Editing a minibinder against an AraC-type arabinose-binding/dimerisation domain

The target is an AraC-type arabinose-binding/dimerisation domain-containing protein from Streptosporangiaceae. Its binding site spans strands, loops and helical segments.

Target sequence: MTVVRAGSRWRDHRPAWSDLTAAGIFRMPAAGGHFDRHHHDCAEYWLIINGQATVWSGGHTYHVGPGDLLCTPTGDEHDILAVHSPLLGFFFEGPLPPGGRPGHLHTSPEQAAGHAVPLLPLPTDFTGSHHLA

Starting binder, 80 residues: MKKKYKFSEEVLDKVRDVVRSLEKQGKDIDYVELEVYKAEDWAIGEFDYDNSVVVVKYFYDKNGKFVAANLMLFDKEAVQ

Co-folded model of the target and the binder:
């Protein structure tokens, strides 16, 4: 299978030749949402498809918008701190090493419970992309 | 008050996988707590966003000390 359709699960439809651990869409509505600061035992990538957000990756805050790719290495935490418009993205995860755990990993139960993600005005110093190219 | 859930073998197998992984790292796991959330309340999904639930697994040692947590998506039918 070379196309995984919307509404399908990566774990059930992953092409046998692919070494991606996970892939899918993520979204957060205009009212804001809920998210958990976490890390993975693999690298994770967020491609922003629509919307703007302020995100955290590996100790740094970034402004991201459509067309931007956030690249988080294995073990680094990432998070969504605020959305500035309805957010739609695509994520994918690199290979999971032997003994690696899938899914979101947390260093505290408070991180695992997650936090509210507010809708905040677009920062005046926003550095993320505004449009898909 | 925590809700009561019935978890499928798929969910329980993933719990066992995490326990095995933690034990290989030298961790000693005594019990696990599971929490369930709607996927649409979180910015987490796969291609089947609307048919999924978020399950957070909290792992503790025999002294009740937090060891790790792991969040994954499952079918709504995997949790009753």
């Amino acid at each position: 299978m070379t196309v995984v359709r919307a509404g399908s699960r990566w774990r059930d439809h992953r092409p046998a030749w692919s070494d991606l651990t996970a892939a899918g869409i993520f979204r957060m509505p205009a009212a804001g949402g809920h998210f958990d600061r976490h890390h993975h035992d693999c690298a994770e990538y967020w491609l922003i498809i629509n919307g703007q957000a302020t995100v955290w990756s590996g100790g740094h805050t970034y402004h991201v918008g459509p067309g931007d790719l956030l690249c988080t290495p294995t073990g680094d935490e990432h998070d969504i701190l605020a959305v500035h418009s309805p957010l739609l993205g695509f994520f994918f995860e690199g290979p999971l090493p032997p003994g690696g755990r899938p899914g979101h990993l947390h260093t505290s139960p408070e991180q695992a419970a997650g936090h509210a993600v507010p809708l905040l005005p677009l920062p005046t110093d926003f550095t993320g992309s505004h449009h898909l190219a | 008050m925590k809700k009561k859930y019935k978890f499928s073998e798929e969910v329980l197998d993933k719990v066992r996988d995490v326990v095995r992984s933690l034990e290989k790292q030298g961790k000693d796991i005594d019990y696990v707590e599971l929490e369930v959330y709607k996927a649409e309340d979180w910015a987490i999904g796969e291609f089947d966003y609307d048919n999924s639930v978020v399950v957070v697994k909290y792992f503790y040692d025999k002294n009740g000390k937090f060891v790790a947590a792991n969040l994954m998506l499952f079918d709504k039918e995997a949790v009753q």

The site includes target G7 to R11, G24 to M28, H34 to D36, F91 and much of G99 to A113. The binder meets it with its first helix, a loop around positions 41 to 50, and its second and third strands. None of these binders has been made or assayed; all structures and outcomes are computed. Each round edits the best binder so far, called the parent sequence, and is judged against it.

Round 1. The edits are A to Q at position 69 and F to M at position 74, both in the third strand. Binder A69 pairs its backbone with target H106, while F74 only grazes target R9 and R11. Predicted affinity decreases sharply, and the parent sequence stays. The variant cannot be placed reliably on the target, so contacts offer no explanation, though glutamine may be too long for position 69.

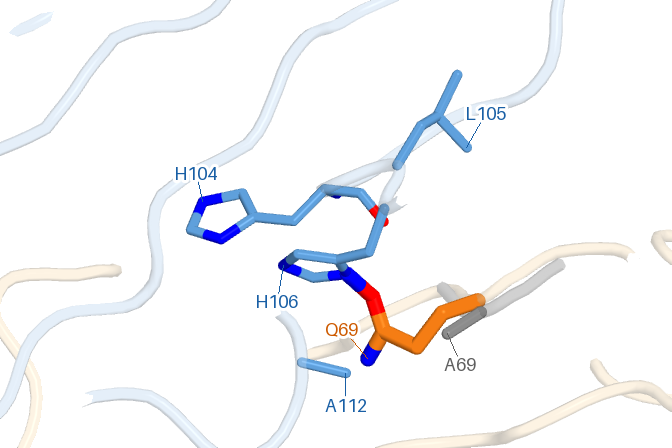
A to Q at position 69 near target H104, L105 and H106, with the old side chain gray, the new one orange and target residues blue. Only one of the repeated predictions is pictured each time, with dashes for its possible hydrogen bonds; the description keeps to bonds found in a majority of the models.

Round 2. The loop takes D to E at position 48 and Y to H at position 49. The aspartate forms a salt bridge with target R9, and the tyrosine rests on target R27. The pair is predicted to be tolerated, but is not kept. Both interactions disappear, suggesting that neither is essential.

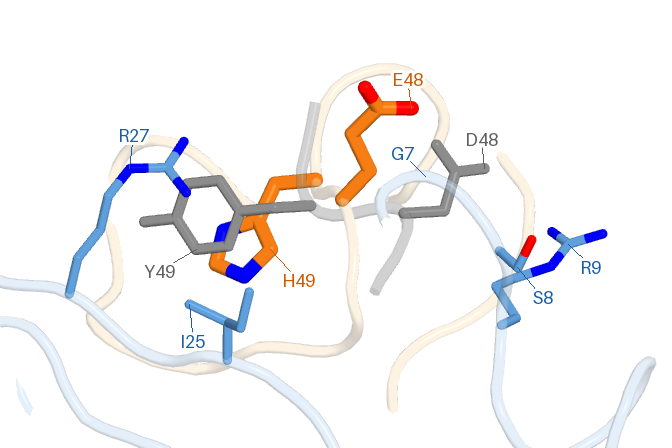
D to E at position 48 and Y to H at position 49, with target G7, R9 and R27.

Round 3. This round combines A to V at position 43 with F to I at position 66, both in loops. The alanine touches target M28 and F35; the phenylalanine covers target T107, S108 and P109. The variant is inferior by the score and is dropped. Valine extends its reach to target F26, but isoleucine keeps only target P109, so losing the ring may outweigh the added packing.

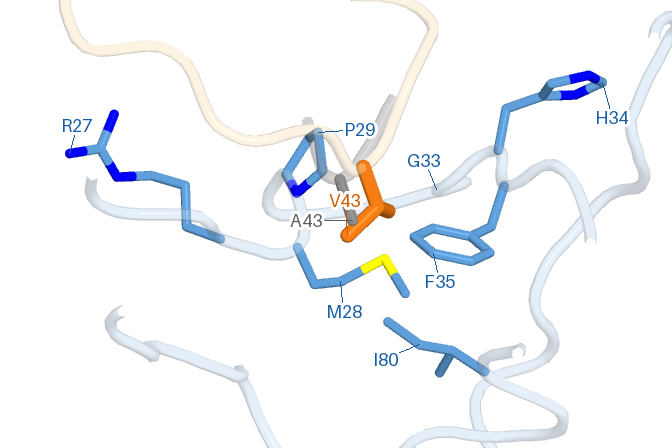
A to V at position 43, with target M28, H34 and F35.

Round 4. The loop edits are E to K at position 46 and F to L at position 47. The glutamate makes only glancing contacts, whereas the phenylalanine sits against target V4, G7, S8, G24 and F90. Predicted affinity is essentially unchanged, and the parent sequence stands. Leucine touches just target G7 and I25, and lysine lies near the like charge of target R9. The large ring appears dispensable despite its broad contact.

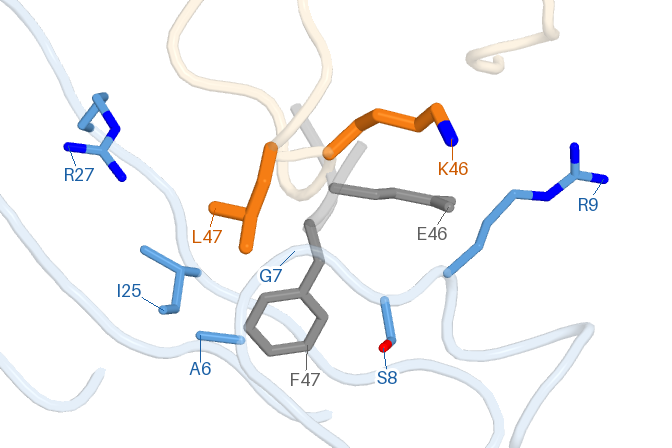
E to K at position 46 and F to L at position 47 near target G7, R9 and I25, with the old binder overlaid on the new pose.

Round 5. E to D at position 10, in the first helix, accompanies V to Y at position 56, in the second strand. The glutamate forms a salt bridge with target R11, and the valine touches target A112. The combination is predicted to be damaging and is discarded. No dependable complex emerges, leaving open whether the shorter acid or the bulkier ring is responsible.

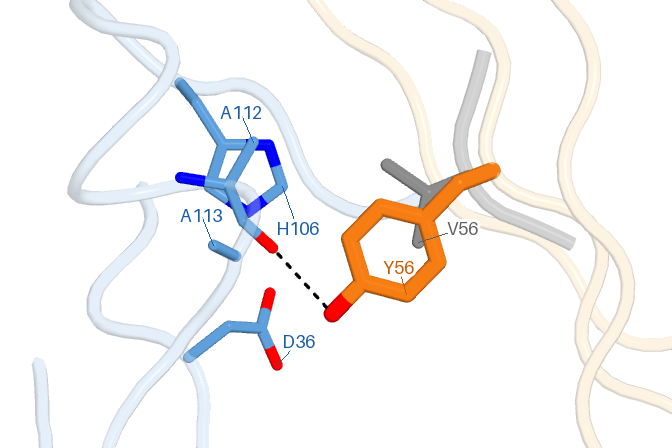
V to Y at position 56, with target D36, H106 and A112.

Round 6. Two rings are replaced: F to N at position 47 and F to L at position 66. The first lies against target G7, S8 and their neighbours, the second along target T107 to P109. Predicted affinity decreases, so neither edit is kept. Asparagine hydrogen-bonds to the backbone of target S8 and I25, leucine retains only target P109, and binder E10 loses its salt bridge. Given rounds 3 and 4, position 66 is the likelier cause.

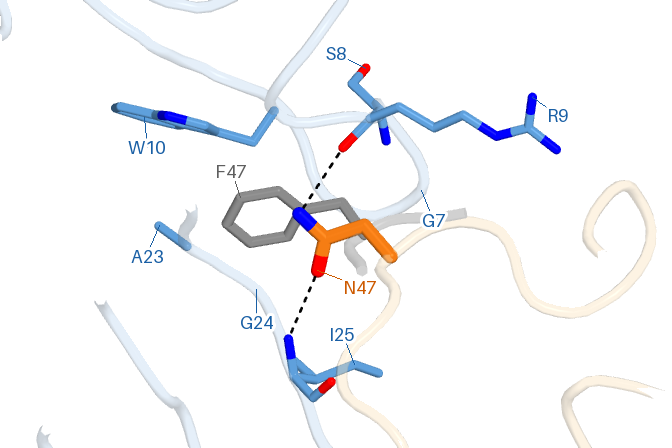
F to N at position 47, with target G7, S8, G24 and I25.

Round 7. The third strand takes A to E at position 68 and A to S at position 69. Binder A68 scarcely reaches target R101 and H106, while A69 pairs with the backbone of target H106. This variant is superior by the score and becomes the parent sequence. Glutamate forms a salt bridge with target R101; serine keeps the backbone pairing and adds a hydrogen bond to target H106. Either or both may reinforce the strand's hold.

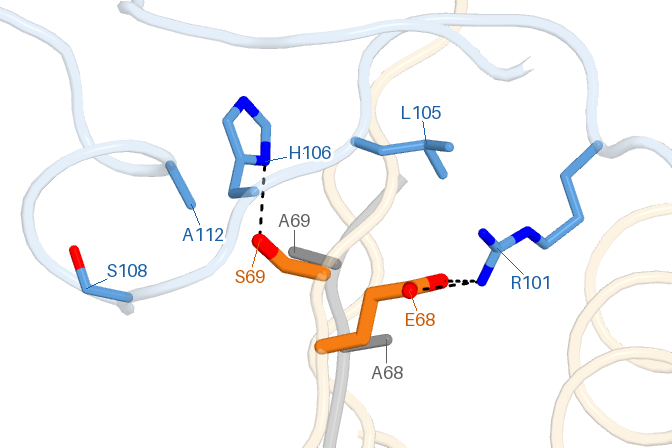
A to E at position 68 and A to S at position 69, with target R101 and H106.

Round 8. The edits are G to M at position 45 and D to Q at position 48. In the loop, the glycine lightly brushes target I25, F26 and F91, and the aspartate now only skims target G7 and R9. The pair is predicted to be severely damaging and is dropped. Without a trustworthy pose the cause is uncertain, but the loop may need glycine's small size or backbone flexibility.

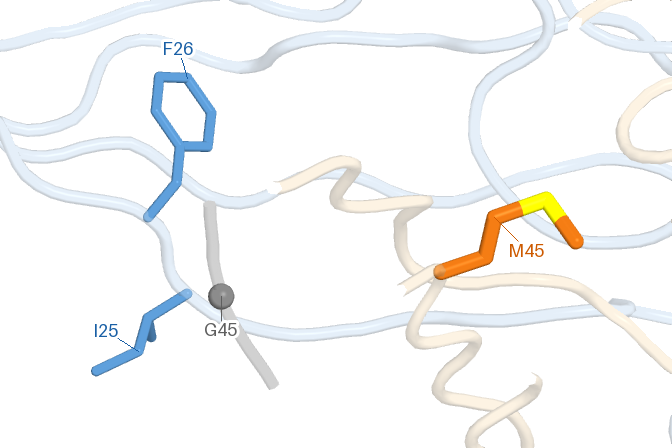
G to M at position 45 near target I25 and F26, with the variant overlaid on the earlier pose.

Round 9. S to E at position 21 comes with F to L at position 66. The helix serine touches target R101 and hydrogen-bonds to the backbone of target G99; the ring spans target T107 to P109. Predicted affinity decreases, and the parent sequence remains. Glutamate loses the hydrogen bond without gaining a salt bridge, and leucine reaches only target P109. Both losses could contribute.

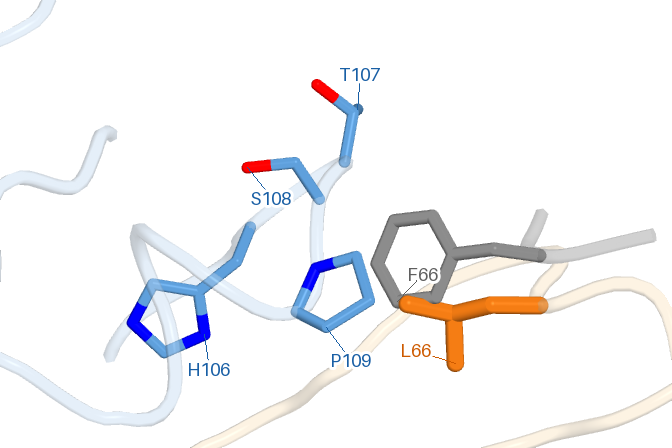
F to L at position 66, with target T107, S108 and P109.

Round 10. This round pairs D to L at position 48, marginally in contact with target G7 and R9, with F to N at position 66, over target T107 to P109. The result is inferior by the score and is set aside. Leucine finds target I25, but asparagine holds only target P109, and binder S21 loses its contacts. A small polar group is probably a poor substitute for the ring.

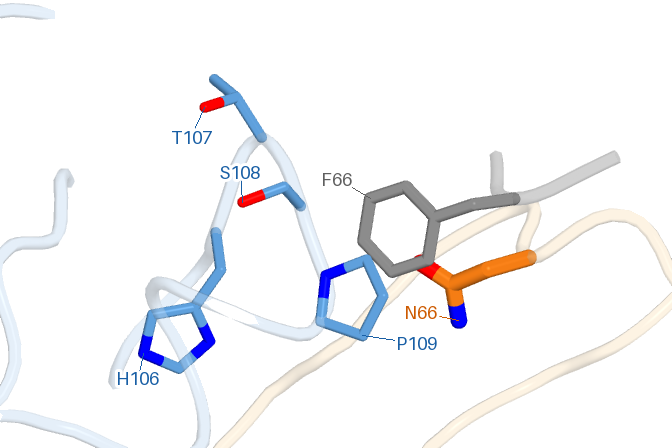
F to N at position 66, with target T107, S108 and P109.

Round 11. The loop takes W to Y at position 42 and F to Q at position 47. The tryptophan lies on target H34, F35 and D36, and the phenylalanine on the patch around target G7 and G24. Together the edits are predicted to be advantageous, and both are carried forward. Tyrosine keeps target H34 and D36 and hydrogen-bonds to the backbone of target A112, while glutamine touches target F91. The new bond may help offset the reduced packing, although neither edit is tested alone.

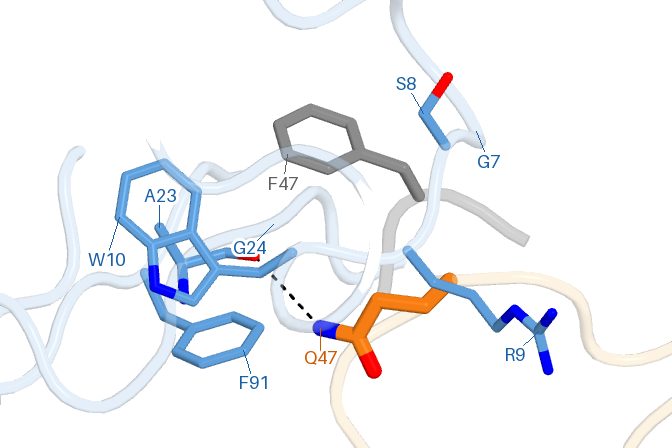
F to Q at position 47, with target G7, S8, G24 and F91.

Round 12. The edits are F to L at position 66, facing target T107 to P109, and E to V at position 68, the salt-bridge partner of target R101. Predicted affinity decreases, and the variant is dropped. Leucine loses target T107, while valine trades the salt bridge for contact with target L105. That nonpolar contact seems insufficient compensation.

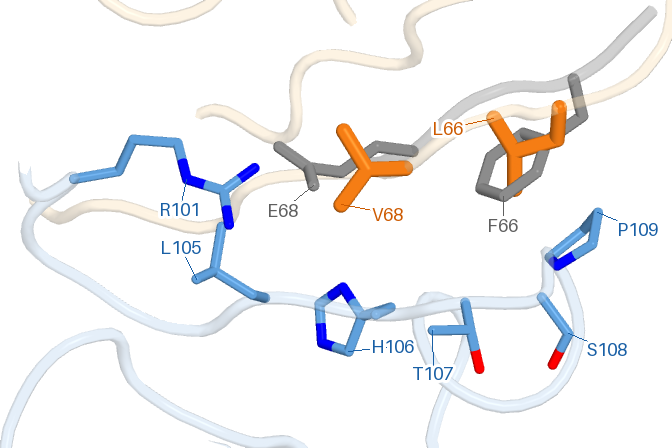
F to L at position 66 and E to V at position 68, with target R101, L105 and P109.

Round 13. V to M at position 18 is combined with N to D at position 70. The helix valine touches target R101; the strand asparagine hydrogen-bonds to the backbone of target P102 and H104. The pair is predicted to be damaging and is not retained. Methionine still touches target R101, and aspartate forms a salt bridge with it but loses the backbone bonds. A likely reason is that aspartate's side chain, unlike an amide, cannot donate hydrogen bonds to backbone carbonyls.

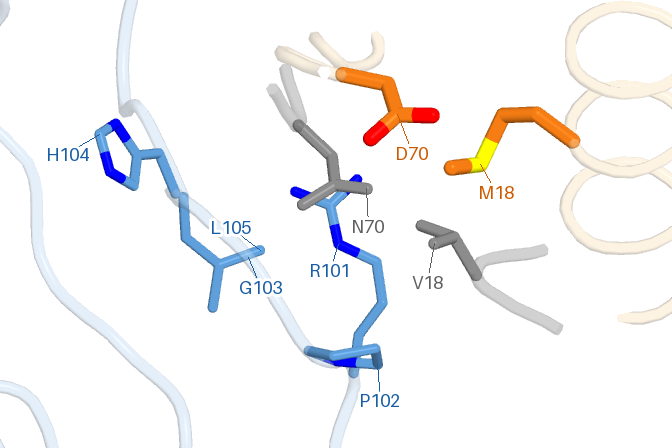
V to M at position 18 and N to D at position 70, with target R101, P102 and H104.

Round 14. The binder takes F to V at position 66 and D to K at position 75. The ring covers target T107 to P109, and the third-strand aspartate forms salt bridges with target R9 and R11. Far inferior by the score, the variant is discarded. Valine keeps only target P109, and lysine pairs with target D12 instead of the arginines. Placing a positive charge beside them probably compounds the lost packing.

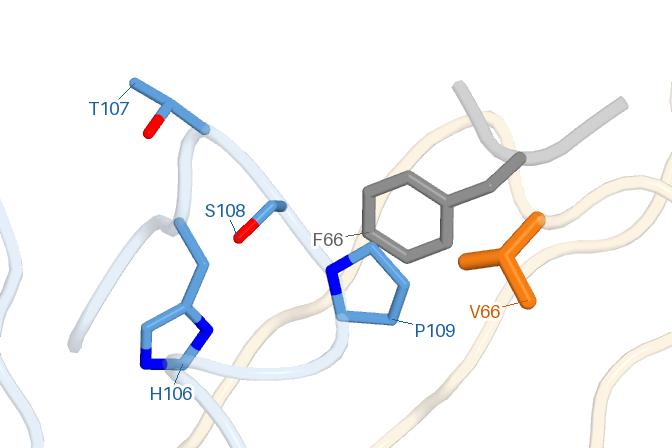
F to V at position 66, with target T107, S108 and P109.

Round 15. The loop edits are D to R at position 41 and A to V at position 43. The aspartate hardly meets target H34; the alanine touches target M28 and pairs with the backbone of target H34. Predicted affinity increases, making this the parent sequence. Arginine rests on target H34 and hydrogen-bonds to the backbone of target A113. Valine gives up the backbone pairing but nestles against target F26, M28 and F35. Longer reach and fuller hydrophobic packing may both help, which suggests that position 66 caused the decline in round 3.

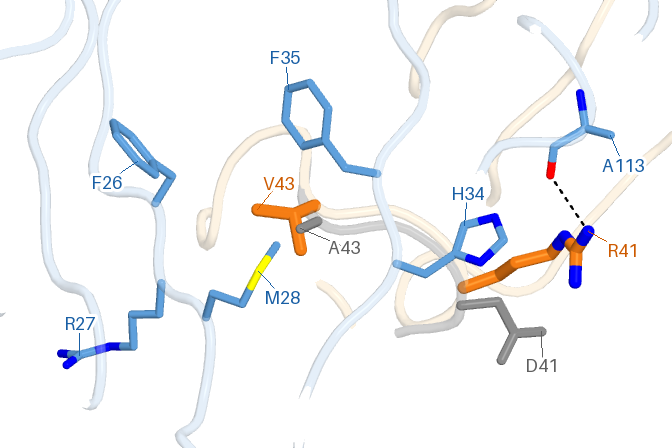
D to R at position 41 and A to V at position 43, with target F26, M28, H34, F35 and A113.

Round 16. Y to R at position 42 accompanies L to F at position 73. The tyrosine links target H34 and D36 with target A112, while the strand leucine just grazes target R11. The edits are predicted to be strongly damaging and are dropped. Arginine retains only target H34, phenylalanine finds no lasting partner, and binder R41 and V43 lose contacts. The ring at position 42 may help position its neighbours.

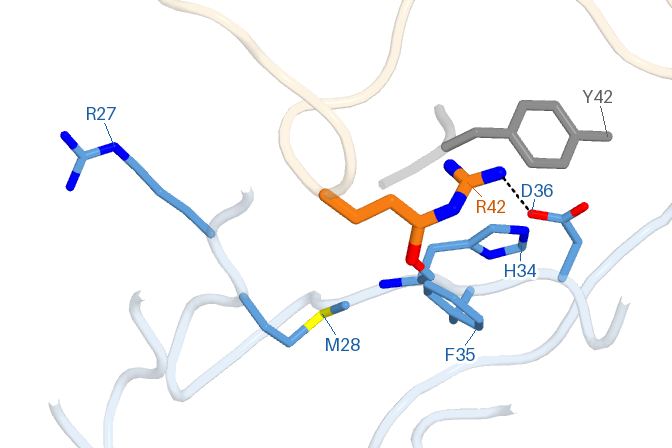
Y to R at position 42 near target H34, F35 and D36, with the old binder overlaid on the new pose.

Round 17. The edits are E to P at position 9, a helix site with no persistent target contact, and F to L at position 66, against target T107 to P109. Predicted affinity decreases steeply, and the parent sequence stays. No reliable pose is available to explain this. Leucine here has previously accompanied smaller declines, so proline may add harm by disturbing the helix.

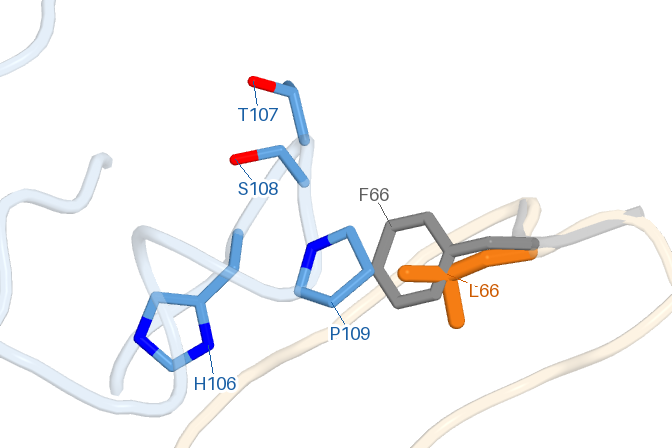
F to L at position 66 near target T107 to P109, with the variant overlaid on the earlier pose.

Round 18. Y to K at position 42 is paired with D to S at position 75. The tyrosine contacts target H34, D36 and A112, and the aspartate pairs with target R9 and R11. The variant is far inferior by the score and is not kept. Lysine makes no stable contact, serine merely brushes target R9, and binder R41 and V43 again lose contacts. Two separate anchors probably weaken together.

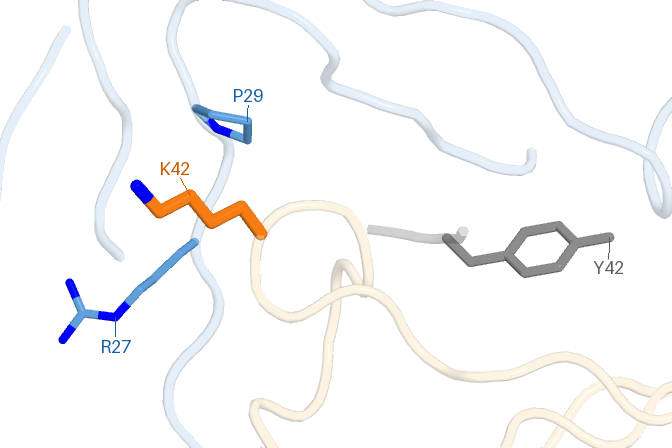
Y to K at position 42 near target R27 and P29, with the old binder overlaid on the new pose.

The best design overall comes from round 15 and is far superior to the start by the score, with a confidently predicted interface. It carries R41, Y42, V43, Q47, E68 and S69.

Final sequence: MKKKYKFSEEVLDKVRDVVRSLEKQGKDIDYVELEVYKAERYVIGEQDYDNSVVVVKYFYDKNGKFVESNLMLFDKEAVQ

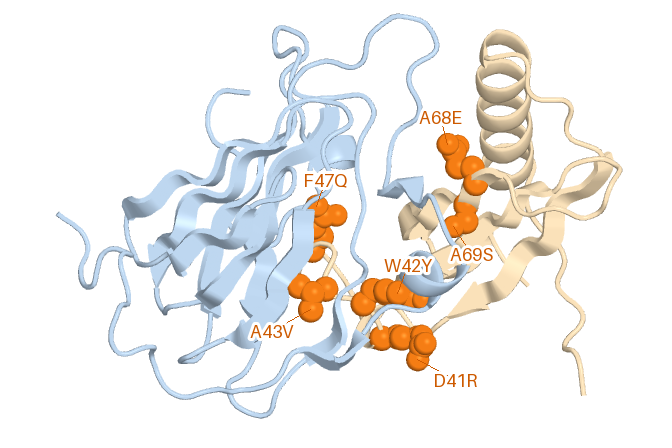
The final complex, with the target pale blue, the binder pale orange and side chains that differ from the start as orange spheres.

Because the edits come in pairs, preferences at single positions are inferences. The predictions favor a binder strand paired with target H104 and H106 through the backbone at positions 71 and 69. Around that pairing they favor an acid at 68 for target R101, a small hydrogen-bonding side chain at 69 and an amide at 70. An acid at 75 suits target R9 and R11. Phenylalanine at 66 has the most consistent support, since every variant that replaces it is inferior by the score.

In the binder loop, the predictions favor arginine at 41 and tyrosine at 42 reaching the backbone of target A113 and A112, with a compact hydrophobic residue at 43 against target F26, M28 and F35. Binder positions 46 to 49 appear more forgiving. The predictions argue against losing the ring at 42 or 66, removing the acid at 68 or 75, or swapping the amide at 70 for an acid. Less certainly, they also disfavor long side chains at 45 or 69 and proline in the first helix.